Side-chain swaps in a minibinder against a Rieske domain-containing protein

The target is a Rieske domain-containing protein from Flavobacteriaceae.

Target sequence: MKKYMKNSIFLLQIFLILSCSSDDRSDNNQFLPPSSINYQINLNLPQFNPLKFPGNHLIDRTENGSIKGIIIYNIDDSQYSAFELSDPNHSPNDCSTQTVEGITSTCECDDGNSYNIVTGQQTSGEGQFGLRRYNIRRDGNTLFITN

Starting binder sequence: DEEEFIRIFEELKRQARELIERLRKRGHERYAEEFEQRMEDYTAEFAVLIREYRKAEKEGDEKEIERLEKEIEKLFKQMPKLIKAVELALKILQ

A model of the two together, with the target as the first chain:
């Protein structure tokens, strides 16, 4: 009895630690509509050249199936991050895009919401969600972004 | 200093990979995926911190070196806590 109760409490705490991620799964975010991404970036094009170099980001607002665009960051050439530009903590509107400085994105709605563009975690604000993550991989000079 | 940070981080990654494999072998795929994502996030953060640390050392920026060492140390406190929590869960979950 006591042993099983202690184990249940530990399991709950471990689940909370694992589930405390600010990860935005599409099924669980009431603010953001679905996005459908199957998109490729040619790193040889001049506008995408910064993405060849670690520490650089690019905001891609082309028509790619995202809500407001994609924040793309080169972590170390073998790893990239890709996140939805629309603030996950309220419905899309005219101001709910991000401005990026360094590795921090800030919502333009003056709501205090800021995020780490490497991990998607919220760094300022009291929201429930992190940035919506897209899968990204590099093959040669092509980035493949999907969800 | 940098080499020691990298050795510590690689050992933490090795421990995490072992636990992820054990989670998957026992059919705990959702927990394995969540833990793997958390470890990938730590790996990305460490990569950024190490790049900035190398830059600060080259420039002789002592204040930035000290700030970055504190950031790396925070990460080295967080990662073992998560690893130990998952390890305990595996002992319980059978």
């Amino acid at each position: 009895m006591k042993k099983y109760m202690k184990n249940s409490i530990f399991l709950l705490q471990i689940f909370l630690i694992l589930s405390c991620s600010s990860d935005d799964r599409s099924d669980n975010n009431q603010f953001l509509p679905p996005s459908s991404i199957n998109y490729q970036i040619n790193l040889n094009l001049p506008q995408f050249n910064p993405l060849k170099f670690p520490g650089n980001h690019l905001i891609d607002r082309t028509e790619n199936g995202s809500i407001k665009g994609i924040i793309i960051y080169n972590i170390d050439d073998s790893q990239y991050s890709a996140f939805e530009l629309s603030d996950p903590n309220h419905s899309p509107n005219d101001c709910s895009t991000q401005t990026v400085e360094g590795i921090t994105s800030t919502c333009e709605c003056d709501d205090g919401n800021s995020y780490n563009i490497v991990t998607g975690q919220q760094t300022s604000g009291e929201g429930q969600f992190g940035l919506r993550r897209y899968n990204i991989r590099r093959d040669g000079n092509t980035l493949f972004i999907t969800n | 200093d940098e080499e020691e940070f990298i050795r510590i981080f690689e050992e933490l990654k090795r421990q995490a990979r072992e636990l992820i494999e054990r989670l998957r072998k026992r059919g705990h795929e959702r927990y394995a995926e969540e833990f793997e994502q958390r470890m990938e996030d730590y790996t990305a953060e460490f990569a950024v911190l190490i790049r900035e640390y190398r830059k600060a050392e080259k420039e002789g920026d002592e204040k930035e070196i000290e700030r970055l060492e504190k950031e790396i140390e925070k990460l080295f406190k967080q990662m073992p806590k998560l690893i130990k929590a998952v390890e305990l869960a595996l002992k319980i979950l059978q």

All structures here are computer models, and the effects on binding are predicted from them rather than measured.

1. In the starting binder, the first incumbent, Ile92 on helix 3 rests against the target's Asn7, Phe10 and Leu11. What does Ile92Leu do? Prediction: The swap is tolerated, with no real gain, so the incumbent stays. Leu92 keeps only Phe10, while binder Arg38 picks up target Ser21. A similar hydrophobic side chain apparently suffices.

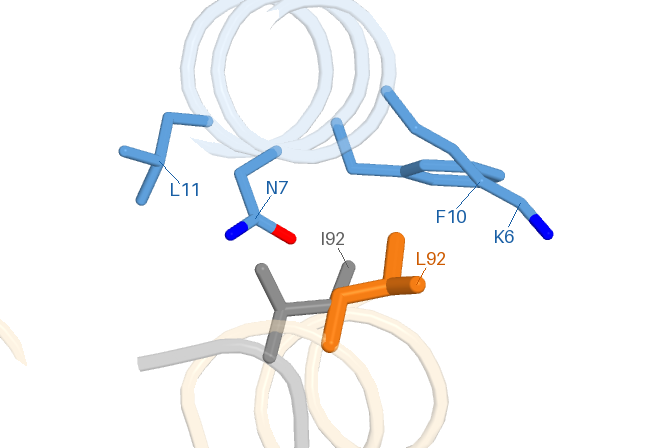
Ile92Leu near target Lys6, Asn7, Phe10 and Leu11, with the old side chain gray, the new one orange and target residues blue. Dashes in these pictures mark polar contacts in a single prediction; the text goes by what most predictions agree on, which may be fewer bonds.

2. Ala47, on binder helix 2, grazes the target's Ile75 and Asp76. How does Ala47Asp fare? Prediction: This variant is expected to be a far weaker binder and is dropped. It has no reliable modelled position on the target, possibly because Asp76 repels the added negative charge.

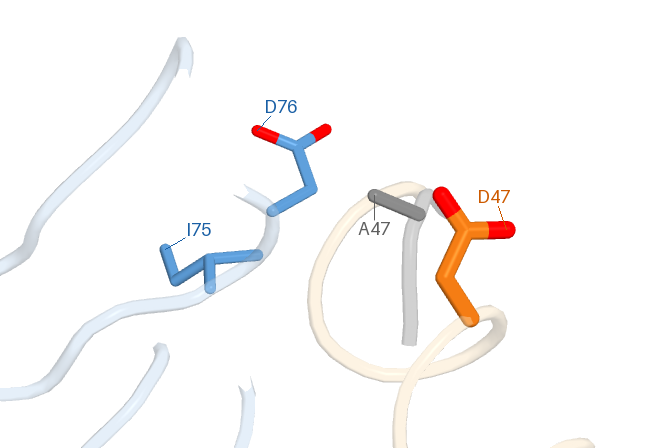
Ala47Asp beside target Ile75 and Asp76.

3. Arg22, on binder helix 1, makes no consistent contact with the target. Does reversing its charge with Arg22Glu matter? Prediction: Binding is expected to be about the same, and the incumbent remains. Glu22 also finds no partner, which probably explains the indifference, although binder Val48 loses touch with target Tyr73.

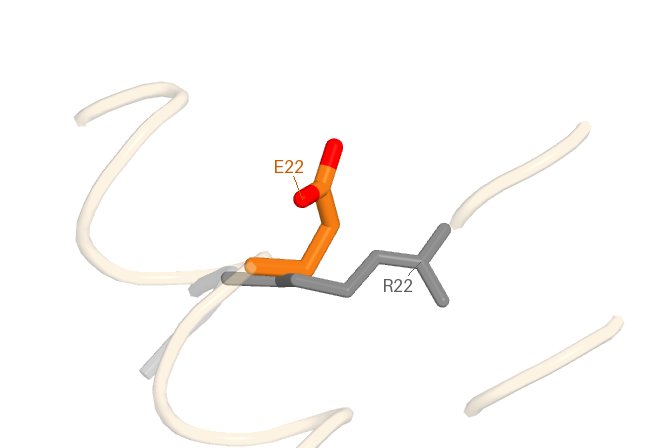
Arg22Glu, with no target residue close enough to draw.

4. On binder helix 2, Phe35 lies against target Leu18, and Arg38 hydrogen-bonds to the backbone of target Ile17. What follows from Phe35Val with Arg38Trp? Prediction: The pair is predicted to be severely damaging and is not kept. No dependable complex emerges. Valine may be too short to reach Leu18, and tryptophan may fit poorly against the target helix, but the two effects cannot be separated.

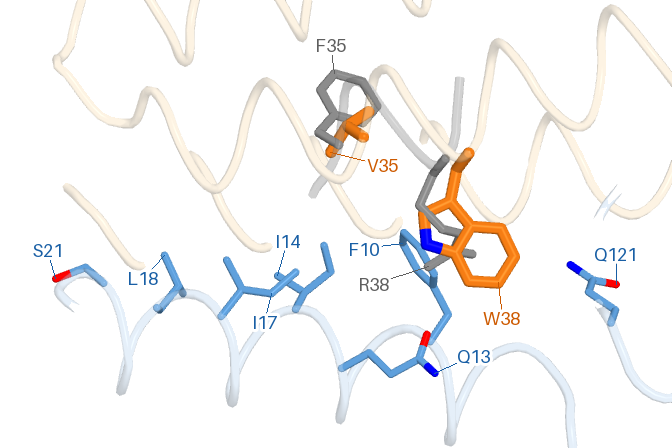
Phe35Val and Arg38Trp, with target residues including Ile14, Ile17, Leu18 and Ser21.

5. Ala44, on binder helix 2, sits against Ile75 in a target loop. What is the effect of Ala44Leu? Prediction: Predicted binding is much weaker, so alanine stays. The binder's placement becomes uncertain. Leucine suits a hydrophobic neighbor chemically, so its extra bulk is the likely problem.

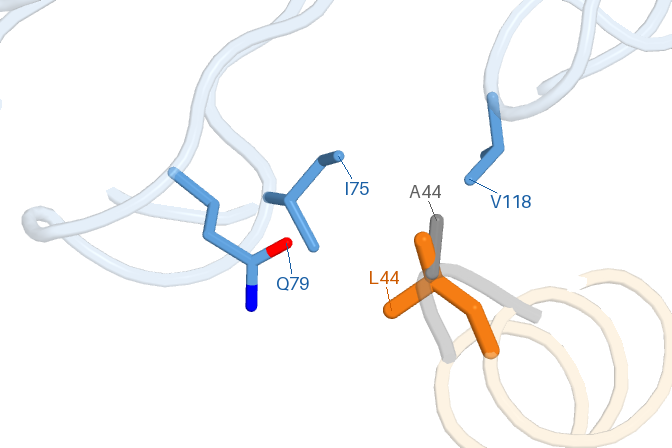
Ala44Leu among target Ile75, Gln79 and Val118.

6. Asp41, on binder helix 2, touches target Thr119 and forms a salt bridge with target Arg133. How does Asp41Ser compare? Prediction: The swap is expected to hurt badly and is set aside. The variant has no trustworthy bound arrangement, plausibly because a short, neutral serine cannot supply the charge that pairs with Arg133.

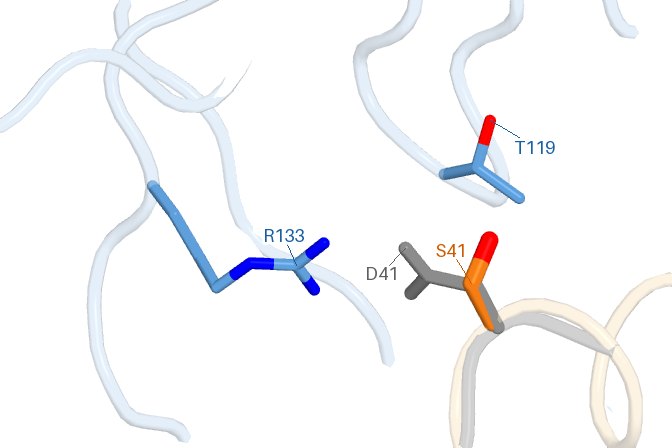
Asp41Ser laid onto the incumbent's pose, with target Thr119 and Arg133.

7. Leu88, on binder helix 3, only brushes target Ile14. What happens with Leu88Glu? Prediction: It is predicted to be tolerated, leaving the incumbent in place. Glu88 meets target Phe10, and the contact between binder Val48 and target Tyr73 lapses. The position may be exposed enough for the carboxylate to stay in water.

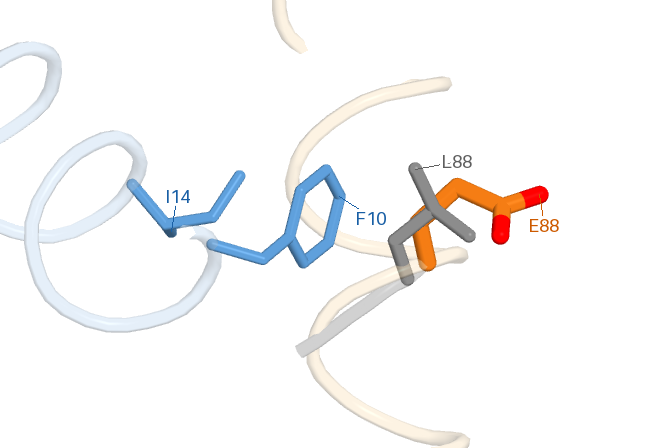
Leu88Glu near target Phe10 and Ile14.

8. Binder Ala44, next to target Ile75, becomes aromatic in Ala44Tyr. What is the result? Prediction: A much weaker binder is expected, and the swap is discarded. As with leucine, the model cannot place the binder convincingly, which suggests that space here is tight.

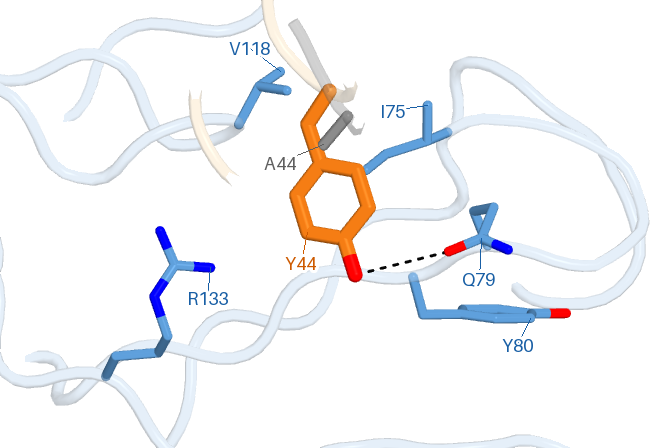
Ala44Tyr with target Ile75, Gln79, Tyr80, Val118 and Arg133.

9. Asp41Gln puts an amide where the binder's carboxylate meets target Thr119 and Arg133. How does this variant do? Prediction: Predicted binding is far weaker, and Asp41 is retained. The modelled complex is again unreliable. Glutamine, like serine, can hydrogen-bond but is uncharged, pointing to the salt bridge as the important feature.

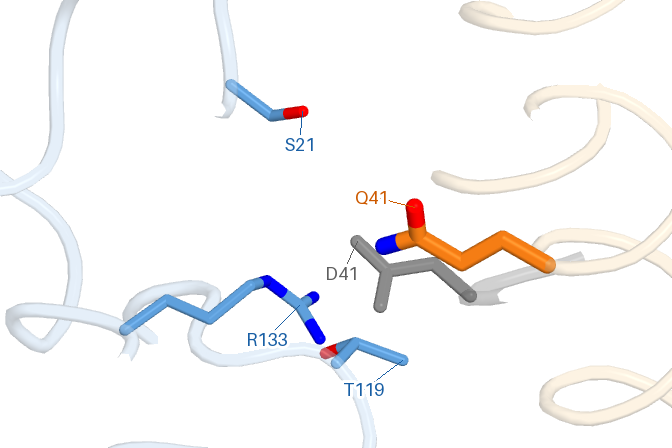
Asp41Gln with target Ser21, Thr119 and Arg133.

10. Met39, on binder helix 2, has no regular partner on the target. What does Met39Lys do? Prediction: The swap is predicted to be advantageous, and this variant becomes the incumbent. Lys39 has no regular partner either, but the binder shifts. Its Tyr42 now touches and hydrogen-bonds to target Gln121, and its Glu45 hydrogen-bonds to target Asn116. Binder Val48, Ala89 and Ile92 lose their packing with target Val118, Ile14 and Asn7, respectively. The new bonds may outweigh those losses, though the contacts do not explain the shift itself.

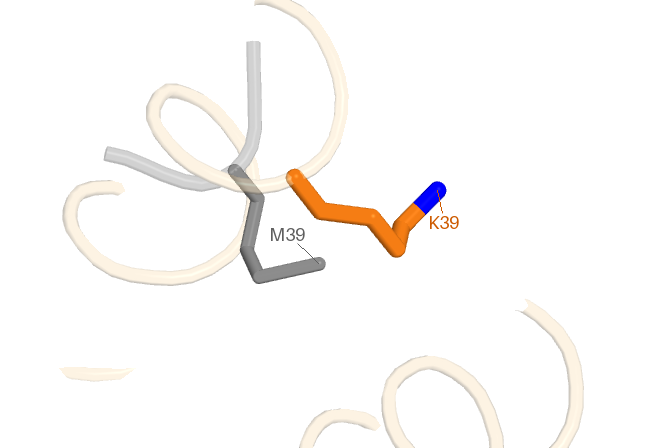
Met39Lys, with no target residue near enough to show.

11. Binder Glu34 on helix 2 and Ala89 on helix 3 lightly touch target Leu18 and Ile14, respectively. What comes of Glu34Arg with Ala89Asp? Prediction: Together they are expected to hurt, so neither is kept. Arg34 skims target Leu18 and Asp23, Asp89 skims target Ile17, and binder Tyr42 loses its hold on target Gln121. That loss, or a carboxylate beside a hydrophobic helix, could be responsible, but neither swap is tested alone.

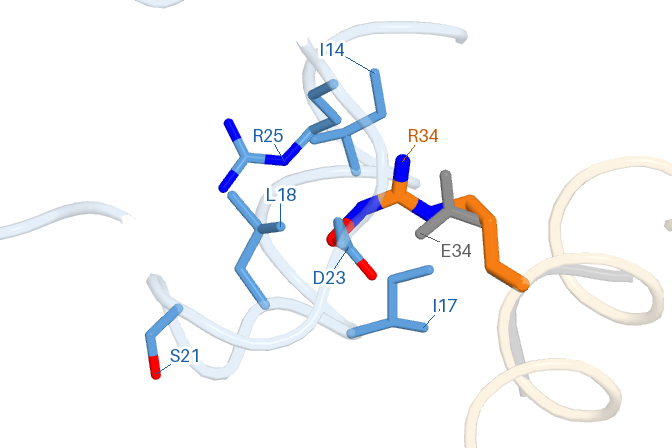
Glu34Arg, with target residues including Leu18, Ser21, Asp23 and Arg25.

12. In the incumbent, binder Ala47 makes no lasting contact with the target. How does Ala47Lys fare? Prediction: This variant is expected to be a stronger binder and takes over as incumbent. Lys47 hydrogen-bonds to target Gln79. Its reach and positive charge probably suit a loop that also carries target Asp76, consistent with the poor result for aspartate here.

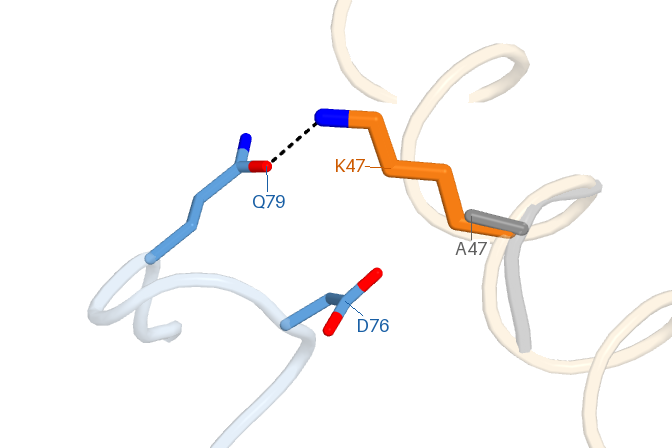
Ala47Lys beside target Asp76 and Gln79.

13. Binder Ala44 contacts target Ile75, while binder Lys47 bonds to target Gln79. What is the effect of Ala44Phe with Lys47His? Prediction: The combination is predicted to be very damaging, and the incumbent stands. Phe44 presses against Ile75 and Gln79, while His47 has no stable target contact. Crowding at position 44 would match the earlier variants, but the lost lysine bond may also contribute.

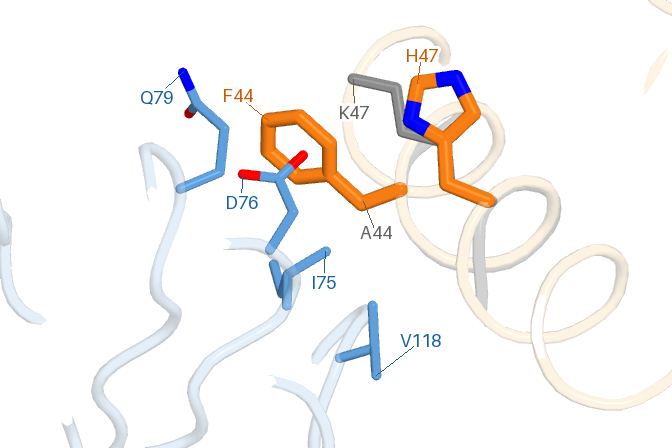
Ala44Phe and Lys47His with target Ile75, Asp76, Gln79 and Val118.

14. On binder helix 2, Glu45 hydrogen-bonds to target Asn116 and touches target Thr119, while Leu49 has no consistent partner. What happens with Glu45Leu plus Leu49Tyr? Prediction: Predicted binding is stronger, and both swaps enter the incumbent. Leu45 gives up the hydrogen bond and nestles against target Val118 and Thr119, while Tyr49 just reaches target Ile103 and Asn116. Better nonpolar packing is a plausible reason, although the credit belongs to the pair.

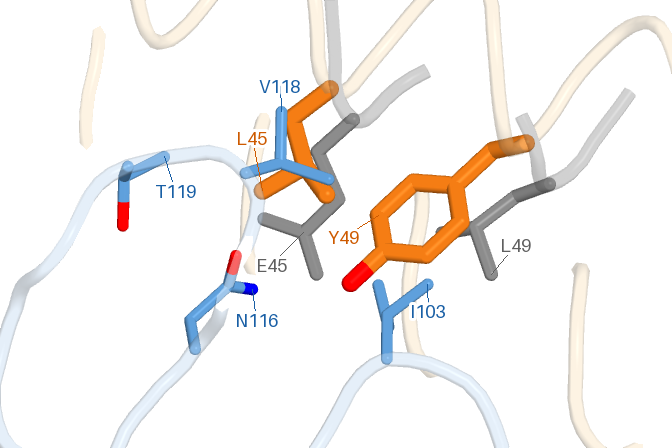
Glu45Leu and Leu49Tyr with target Ile103, Asn116, Val118 and Thr119.

15. Binder Asp41 still touches target Thr119 and pairs with target Arg133. What does Asp41Trp do? Prediction: A weaker binder is expected, so aspartate stays. Trp41 lies against both residues but forms no salt bridge. Binder Val48 gains target Ile103, while binder Gln37 loses its contact with Arg133. Packing seems unable to replace the charge pair.

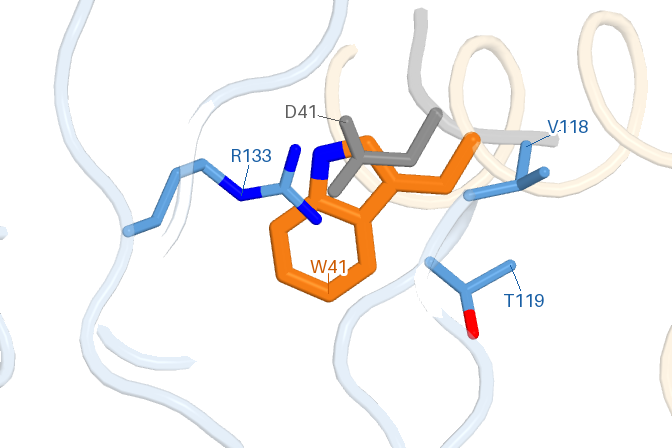
Asp41Trp with target Val118, Thr119 and Arg133.

The best design overall is variant 14, carrying Met39Lys, Glu45Leu, Ala47Lys and Leu49Tyr. Its interface is modelled with confidence, and its predicted binding is far stronger than that of the starting binder.

Final binder sequence: DEEEFIRIFEELKRQARELIERLRKRGHERYAEEFEQRKEDYTALFKVYIREYRKAEKEGDEKEIERLEKEIEKLFKQMPKLIKAVELALKILQ

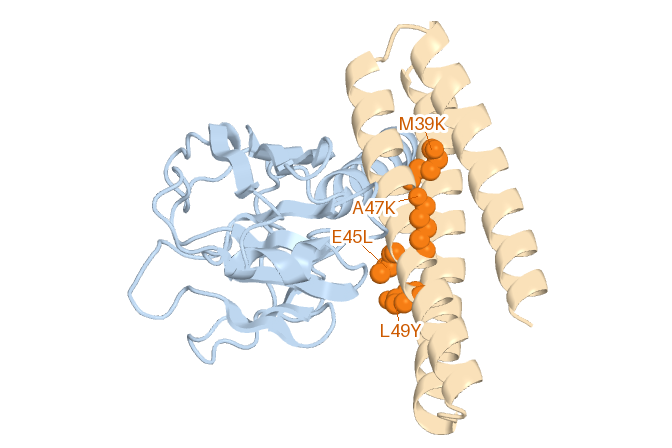
The final complex, with the target pale blue, the binder pale orange and side chains that differ from the start as orange spheres.

The predictions favor an interface carried mainly by binder helix 2. They call for aspartate at 41 to pair with target Arg133, a small alanine at 44 against target Ile75, and lysine at 47, which in the final model bonds to target Gln79 and forms a salt bridge with target Asp76. Binder Leu45 and Tyr49 are favored together, as is Lys39, whose effect appears indirect. Binder Tyr42 and Arg51 add hydrogen bonds, the former to target Gln121 and the latter to target Tyr73 and the Ile75 backbone, though neither is varied.

Along the target's hydrophobic helix, the favored design sets its Tyr31 and Phe35 against target Leu18, and its Leu88 and Ile92 over the patch of target Phe10, Leu11 and Ile14. Positions 88 and 92 each allow some latitude.

The predictions argue against bulky side chains at binder position 44, neutral replacements at 41 and negative charge at 47. They also disfavor Phe35Val with Arg38Trp, and Glu34Arg with Ala89Asp, each judged only as a pair.